Side-chain changes at the interface of a nanobody with an RNA ligase domain-containing protein

A binding site built largely from loops poses a mixed chemical problem. Its charged groups need partners when they leave water, its nonpolar side chains need cover, and its exposed backbone offers hydrogen bonds only at particular angles. Here such a site lies on an RNA ligase domain-containing protein from the PVC group, and the binder is a nanobody. All structures are computed, and every effect on binding is a judgement drawn from how a predictive model rates the interface, with nothing measured.

Target sequence: MPVPNAENIVRAVTTEKYDGERISPSLFEGRDASVSRLAVVPLEDQWELLRRHVEKPPQRLLALLGEINVGTLARIGLNYAPQPTVLTVEAAPLPEFPSHGVIPQKITRGLATQIVRNLTRHAGPTA

Starting nanobody sequence: QVQLVESGGGPVEAGGSLRLSCAASGRTSDIFIMAWFRQAPGKEREFLSVLLWLTGRTSIADSVKGRFTMSRDPAKITVYLQMNGLKPEDTAVYYCAASARLKAPGTPSEENFADWGQGTQVTVSS

Co-folded model of the target and the binder:
Amino acid sequence: MPVPNAENIVRAVTTEKYDGERISPSLFEGRDASVSRLAVVPLEDQWELLRRHVEKPPQRLLALLGEINVGTLARIGLNYAPQPTVLTVEAAPLPEFPSHGVIPQKITRGLATQIVRNLTRHAGPTA
Amino acid sequence: QVQLVESGGGPVEAGGSLRLSCAASGRTSDIFIMAWFRQAPGKEREFLSVLLWLTGRTSIADSVKGRFTMSRDPAKITVYLQMNGLKPEDTAVYYCAASARLKAPGTPSEENFADWGQGTQVTVSS
Repeated sequence: MPVPNAENIVRAVTTEKYDGERISPSLFEGRDASVSRLAVVPLEDQWELLRRHVEKPPQRLLALLGEINVGTLARIGLNYAPQPTVLTVEAAPLPEFPSHGVIPQKITRGLATQIVRNLTRHAGPTA
Repeated sequence: QVQLVESGGGPVEAGGSLRLSCAASGRTSDIFIMAWFRQAPGKEREFLSVLLWLTGRTSIADSVKGRFTMSRDPAKITVYLQMNGLKPEDTAVYYCAASARLKAPGTPSEENFADWGQGTQVTVSS
């Protein structure tokens, strides 16, 4: 089921994709990039939810959440001049991940770079 | 650059406890990650624990899990290593490390830490 353009989504950014300054484009490269819908789970609850699904301590820890509007994601894809790409978000709920969604299309490194540049970063709850 | 000053080491009897401190100063606003390592005589430096500064998230190495705990005081820009149930094999120089940026993906690699303390000796007698 397509997720409306009005919704915002987050993608977990781990220490394997974030070095303290830059988010790697590999965060979005490939197919079926997993995201979490803010319309289903509010931002403050996303941290524990995503940590359970993405962490492999001590090597891989959740460092940031990267937020983007679905409509903005779609515009980035269509405006990608080398290869305009239709980007969508499909709802794909799982029993312990009700907010789960995917971007099913193949995202190349160049397109992934444009997506990463447009993320709003959330550094997590303060102490 | 970040300066790190460790304290709290010393002699302790087996079964005892110590709390190590590492106070950070200098360009501390850039700290992304902090860690504790140790080095016993004749051995390679061993990862013990890591803390992501932005969230306070910690992780501890399996070898000391259940005995050692890492924590922080953000107001003092200080991290701690609480060590319980100490054994003679815990005898080592304990190092605090910090970095603004990872050089390699993942967290526990020595190469990811740009700044190191002088080390503090922990000696556990039987």

Residues are numbered sequentially along each chain, without an antibody numbering scheme. At the start, the nanobody's CDR1 and CDR3 loops meet an acidic target loop containing Asp19 and Glu21, and CDR3 also reaches target Thr15, Pro58 and Gln59. CDR2 lies across target Leu61 and Ala63, extending to Trp47, Arg51, Glu55 and Ala123. Each round makes its changes in the nanobody, starting from the best design so far, and is compared with that design.

1. The first round combines p.Phe32Tyr in CDR1 with p.Gly106Val in CDR3. Phe32 rests against target Tyr18, Asp19, Gly20 and Ala63, while Gly106 shares a backbone hydrogen bond with target Thr15. The predicted effect is strongly negative. Tyr32 keeps the same neighbours and adds a hydrogen bond to the Tyr18 backbone, but Val106 only grazes target Gln59, and binder Leu102 loses its packing against Asp19. An added hydrogen bond evidently does not guarantee a better design, though neither change can be blamed alone.

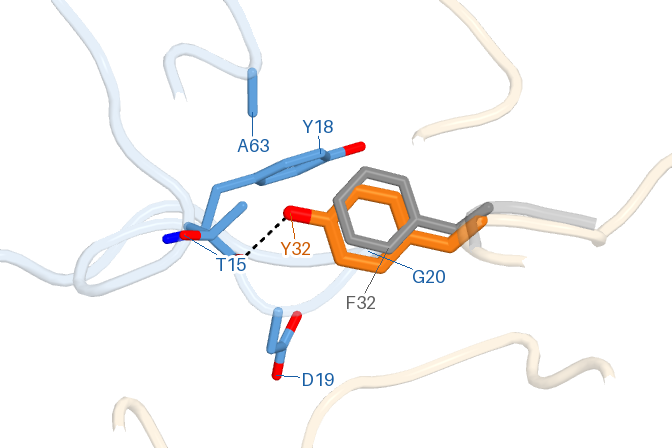
The p.Phe32Tyr change near target Tyr18, Asp19, Gly20 and Ala63, with the old side chain in gray, the new one in orange and target residues in blue. Throughout, dashed lines are the polar contacts of just the one model drawn; only those that persist from model to model count as bonds in the text.

2. In CDR3, p.Ala100Arg accompanies p.Leu102Val. Ala100 lies at the fringe of target Asp19 and Gly20; Leu102 contacts Thr15 and Asp19 and bonds to the latter, backbone to backbone. The pair has a large negative predicted effect, and the complex cannot be modelled reliably. Arginine might seem suited to an acidic loop, but it may lack room here, or valine may be too short to replace leucine.

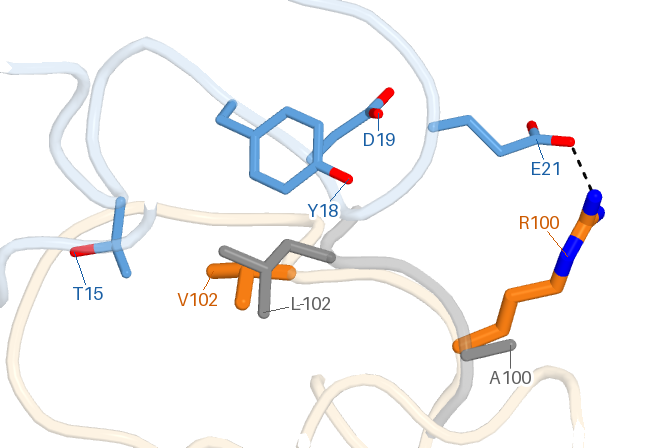
The p.Leu102Val and p.Ala100Arg changes near target Thr15, Tyr18, Asp19 and Glu21.

3. This round pairs p.Phe32Met with p.Thr107Leu. Phe32 covers the target's Tyr18 loop, and Thr107 in CDR3 touches target Thr15 while hydrogen-bonding to the backbones of Pro58 and Gln59. The prediction is sharply negative, with no trustworthy placement of the nanobody. Losing a flat ring at 32 may matter, as may losing the β-branching (a fork next to the backbone) that restrains position 107.

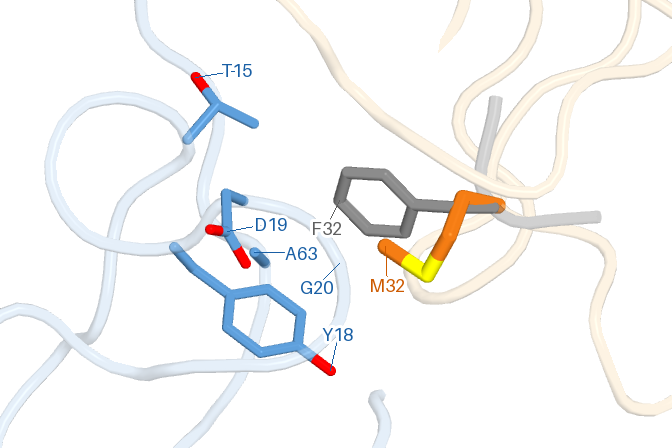
The p.Phe32Met change near target Tyr18, Asp19, Gly20 and Ala63.

4. The changes are p.Val50Ile in CDR2, where valine skims target Pro58 and Leu61, and p.Leu102Tyr, where leucine spans Thr15 and Asp19. Their predicted effect is strongly negative. Ile50 remains peripheral, while Tyr102 keeps the Thr15 contact and the backbone bond but no longer packs against Asp19. Binder Gly106 and Thr107 both lose their hold on Thr15, and Thr107 its bond to Pro58, suggesting that the added bulk displaces CDR3.

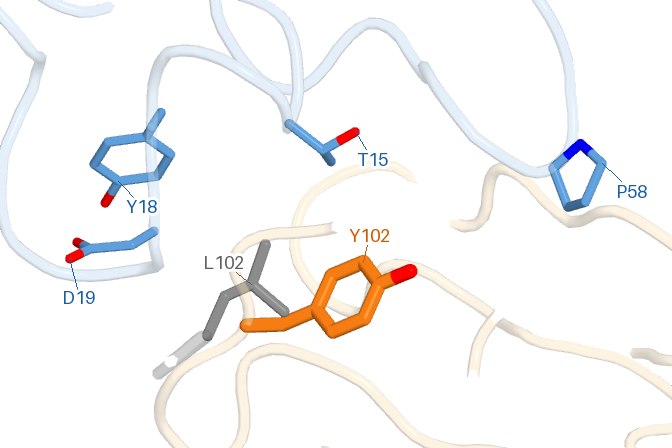
The p.Leu102Tyr change near target Thr15, Tyr18, Asp19 and Pro58.

5. In CDR2, p.Arg57His is made with p.Ser59Arg. Binder Arg57 forms a salt bridge with target Glu55 despite lying against the like-charged Arg51, and Ser59 sits against target Pro58 and Leu61. The predicted effect is again heavily negative, and the binding geometry is left unresolved. Histidine, shorter and mostly neutral, probably cannot sustain the salt bridge, and the relocated arginine would put a charge against a nonpolar surface.

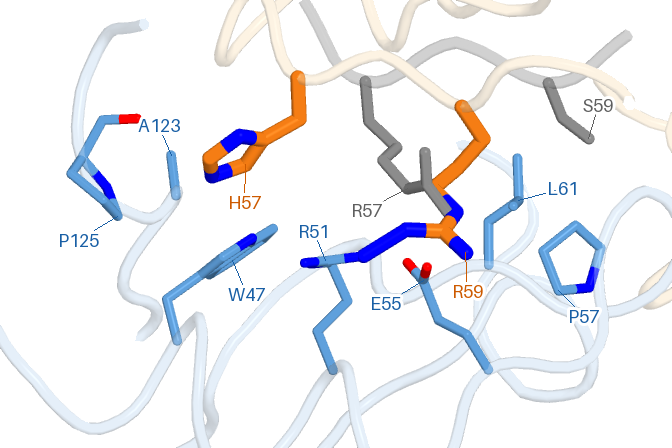
The p.Arg57His and p.Ser59Arg changes near target Arg51, Glu55, Pro57 and Leu61.

6. Next come p.Leu52Val in CDR2 and p.Gly106Tyr. Leu52 bridges target Thr15, Leu61 and Ala63, and Gly106 bonds to the Thr15 backbone. Together they have a markedly negative predicted effect. Val52 no longer reaches Thr15, and Tyr106 lies against Gln59 without glycine's bond. CDR2 gains backbone contacts with target Leu62 and Gly124, but binder Phe47, Arg101 and Leu102 lose packing against Pro58, Glu21 and Asp19, respectively. The nanobody appears to shift at the expense of the acidic loop.

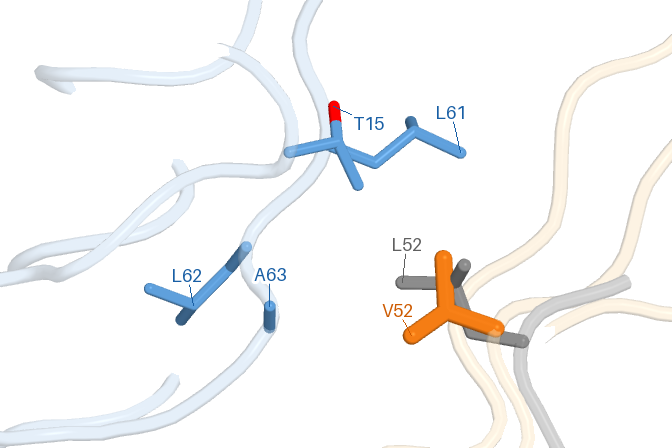
The p.Leu52Val change near target Thr15, Leu61, Leu62 and Ala63.

7. Here p.Leu52His is joined by p.Arg101Glu in CDR3. Leu52 occupies the largely nonpolar patch around target Leu61, and Arg101 forms salt bridges with target Asp19 and Glu21. The computed effect is strongly negative, and no dependable complex emerges. Glutamate would repel the carboxylates that arginine attracts, although a polar ring at 52 could also contribute.

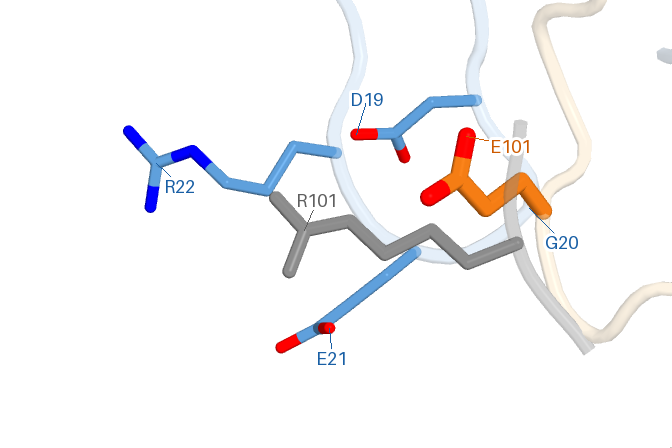
The p.Arg101Glu change near target Asp19, Gly20, Glu21 and Arg22, with the variant laid onto the earlier design's pose.

8. This round introduces p.Thr55Asn in CDR2 and p.Gly106Asp. Thr55 leans on target Trp47, and Gly106 makes its backbone bond with Thr15. The predicted effect is positive, and both changes enter the best design so far. Asn55 trades the Trp47 contact for a hydrogen bond to the backbone of target Ala123, a natural role for an amide, and binder Leu54 gains contact with Leu64. Thr107 gives up its Pro58 bond and its packing against Thr15, but gains hydrogen bonds to Thr15 and Gln59. Asp106 merely brushes Gln59 and loses glycine's bond, as valine and tyrosine did, so that loss alone cannot explain rounds 1 and 6.

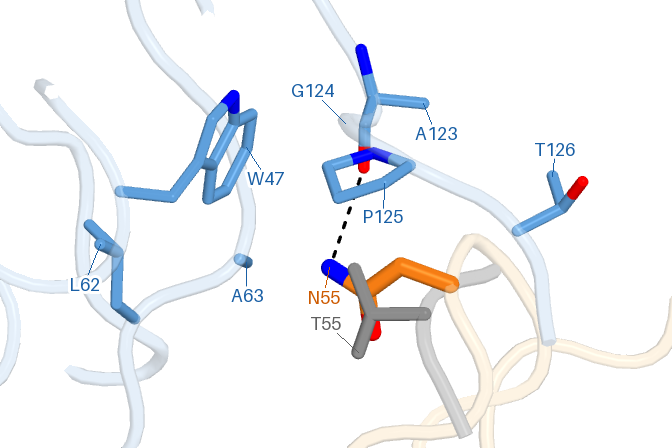
The p.Thr55Asn change near target Trp47, Leu62, Ala63 and Ala123.

9. Neighbouring CDR2 residues undergo p.Leu54Ile and p.Asn55Ile. Leu54 touches target Leu64 and Ala123, and Asn55 bonds to the Ala123 backbone. The predicted effect is severely negative, leaving the nanobody's position uncertain. Isoleucine has no side-chain group to replace the amide's bond, and adjacent bulky, β-branched residues may strain the loop.

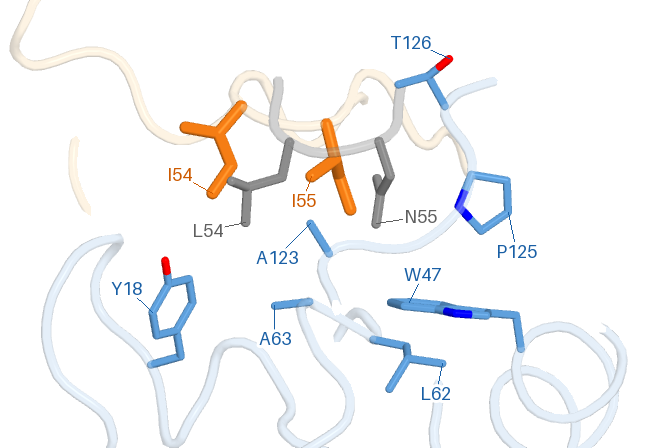
The p.Asn55Ile and p.Leu54Ile changes near target Trp47, Leu62, Ala63 and Ala123.

10. The next pair is p.Ser59Gly and p.Thr107Ile. Ser59 adjoins target Pro58 and Leu61, while Thr107 now hydrogen-bonds to Thr15 and Gln59. The prediction is positive, and both changes are carried forward. Gly59 makes only faint contact with Pro57, Pro58 and Leu61. Ile107 keeps the backbone bond to Gln59 and nestles among Thr15, Gln59 and Leu61. Nonpolar packing plausibly outweighs the lost hydroxyl, and isoleucine, unlike the leucine of round 3, preserves threonine's branching. Glycine's share of the gain is unresolved.

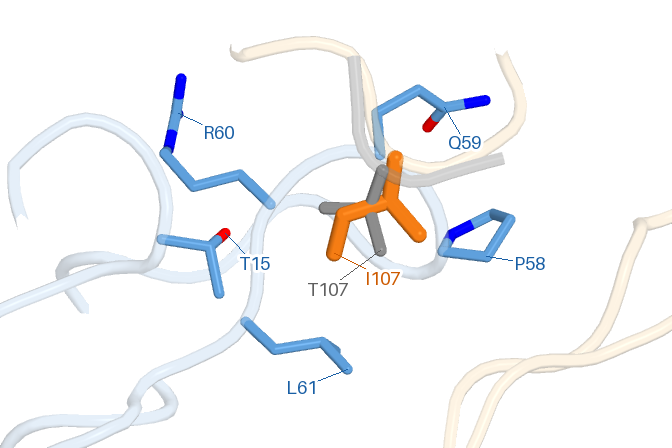
The p.Thr107Ile change near target Thr15, Pro58, Gln59 and Leu61.

11. The changes p.Asp106Gly and p.Ile107Thr restore the original CDR3. Asp106 is in light contact with target Gln59, and Ile107 fits against Thr15, Gln59 and Leu61. The predicted effect is negative. Gly106 does not recover its Thr15 bond, and Thr107 retains only a hydrogen bond to Gln59. Binder Pro108 leaves Pro58, and Asn55 switches from Ala123 to the Leu62 backbone. This supports a role for isoleucine's packing, without separating it from that of Asp106.

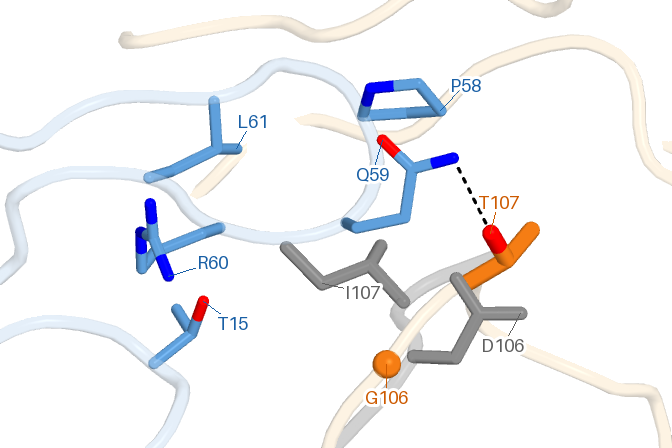
The p.Ile107Thr and p.Asp106Gly changes near target Thr15, Pro58, Gln59 and Leu61.

12. In CDR2, p.Asn55Leu is combined with p.Gly59Tyr. In the best design so far, Asn55 bonds to the backbones of target Ala63, Ala123 and Ala127, and Gly59 lies lightly beside Pro57, Pro58 and Leu61. A strongly negative effect is predicted. Leu55 contacts Trp47 and Gly124 and bonds to Ala123 through its own backbone, but the amide's bonds are gone. Tyr59 presses against both prolines, while binder Ile107 loses its Gln59 bond and Pro105 parts from target Glu16. The new nonpolar contacts seem not to repay the lost hydrogen bonds.

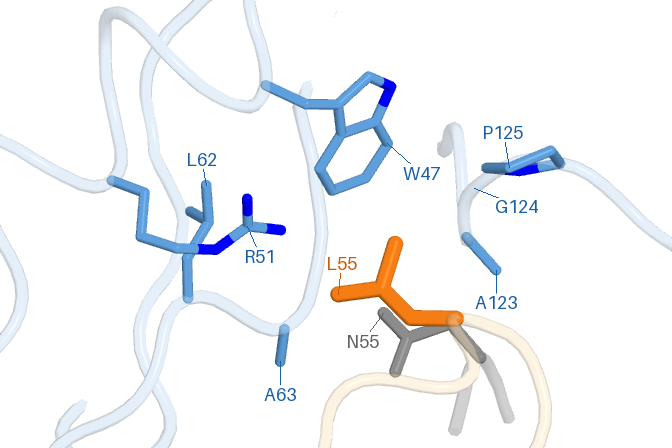
The p.Asn55Leu change near target Trp47, Ala63, Ala123 and Gly124.

13. This round couples p.Leu54Gln with p.Asp106Gly. Leu54 rests on target Ala123, and Asp106 is at the edge of Gln59. The predicted effect is negative. Both new residues keep those contacts, and binder Phe32 regains Ala63. However, Asn55 exchanges its Ala123 and Ala127 bonds for one to Leu62, and Pro105 leaves Glu16. The same move from Ala123 to Leu62 accompanies p.Asp106Gly in round 11, so the aspartate may help indirectly.

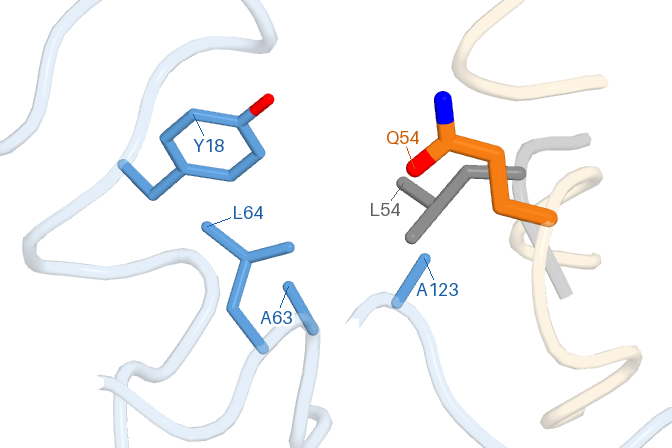
The p.Leu54Gln change near target Tyr18, Ala63, Leu64 and Ala123.

14. Here p.Phe32His accompanies p.Gly56Met in CDR2. Phe32 lies over target Tyr18, Asp19 and Gly20, and Gly56 only just reaches Ala127. The predicted effect of the pair is negative. His32 keeps phenylalanine's partners, and Met56 contacts Thr126 and Ala127. Yet Asn55 again leaves Ala123 and Ala127 for Leu62, and binder Leu102 loses its packing against Asp19. A side chain at 56 may disturb its neighbour, or the smaller, more polar ring at 32 may cover its loop less well.

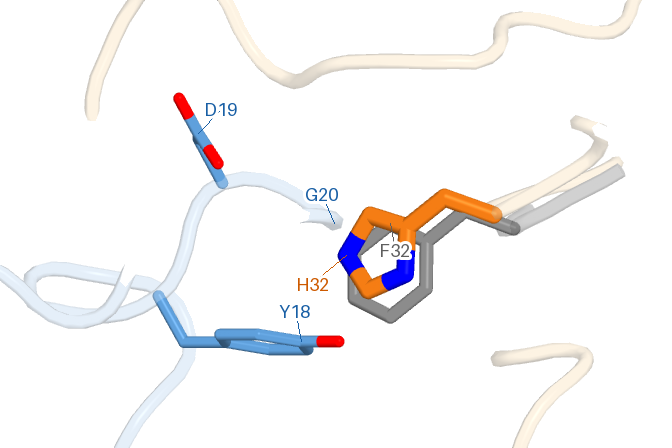
The p.Phe32His change near target Tyr18, Asp19 and Gly20.

15. The changes are p.Leu54Phe and, in CDR3, p.Pro108Asp. Leu54 contacts target Ala123, and Pro108 lies against Pro58 and Gln59. The prediction is negative. Phe54 extends to Tyr18, Ala63 and Leu64, while Asp108 hydrogen-bonds to Gln59 but leaves Pro58. Binder Arg101, Asp106 and Ile107 also gain packing, although Pro105 loses Glu16. The contacts do not explain the result; losing proline's rigidity is one possibility.

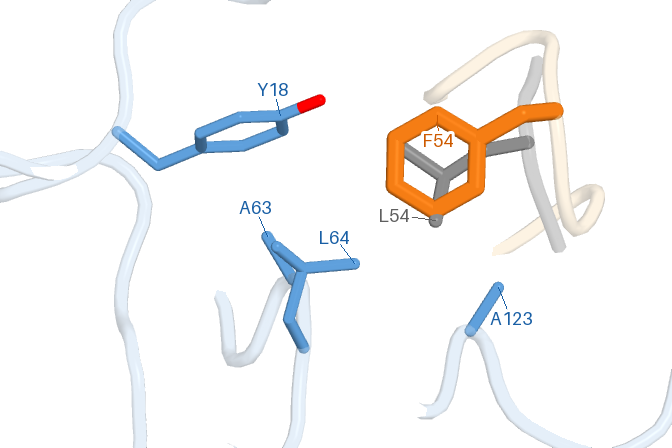
The p.Leu54Phe change near target Tyr18, Ala63, Leu64 and Ala123.

The best design overall is that of round 10, carrying p.Thr55Asn, p.Ser59Gly, p.Gly106Asp and p.Thr107Ile. Its predicted binding is far better than that of the starting nanobody, and its interface is modelled with confidence.

Final nanobody sequence: QVQLVESGGGPVEAGGSLRLSCAASGRTSDIFIMAWFRQAPGKEREFLSVLLWLNGRTGIADSVKGRFTMSRDPAKITVYLQMNGLKPEDTAVYYCAASARLKAPDIPSEENFADWGQGTQVTVSS

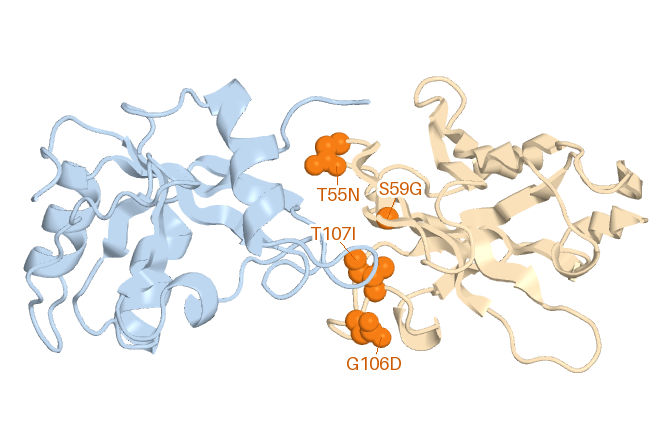
The whole final complex, with the target in pale blue, the binder in pale orange and side chains that differ from the start as orange spheres.

Because the changes come in pairs, preferences at single positions remain inferences. At the target's acidic loop, the predictions favor a positive charge, binder Arg101, facing Asp19 and Glu21, with Phe32 over Tyr18 to Gly20 and Leu102 between Thr15 and Asp19. Around target Thr15 and Leu61, they favor aliphatic side chains, Leu52 and the β-branched Ile107, with Phe47 and Pro108 against Pro58. The exposed backbone of target Ala63 and Ala123 appears best served by an amide at binder position 55, beside Leu54, and target Glu55 by the long, positive Arg57. Glycine at 59 and aspartate at 106 are favored in this setting, although neither makes much direct contact.

The predictions argue against an acid at 101, a nonpolar side chain at 55 or 106, bulk at 56, 59 or 100, and replacing the leucines at 52 and 102. Above all, they disfavor new local contacts gained at the cost of the hydrogen bonds and packing that hold CDR2 and CDR3 against the target.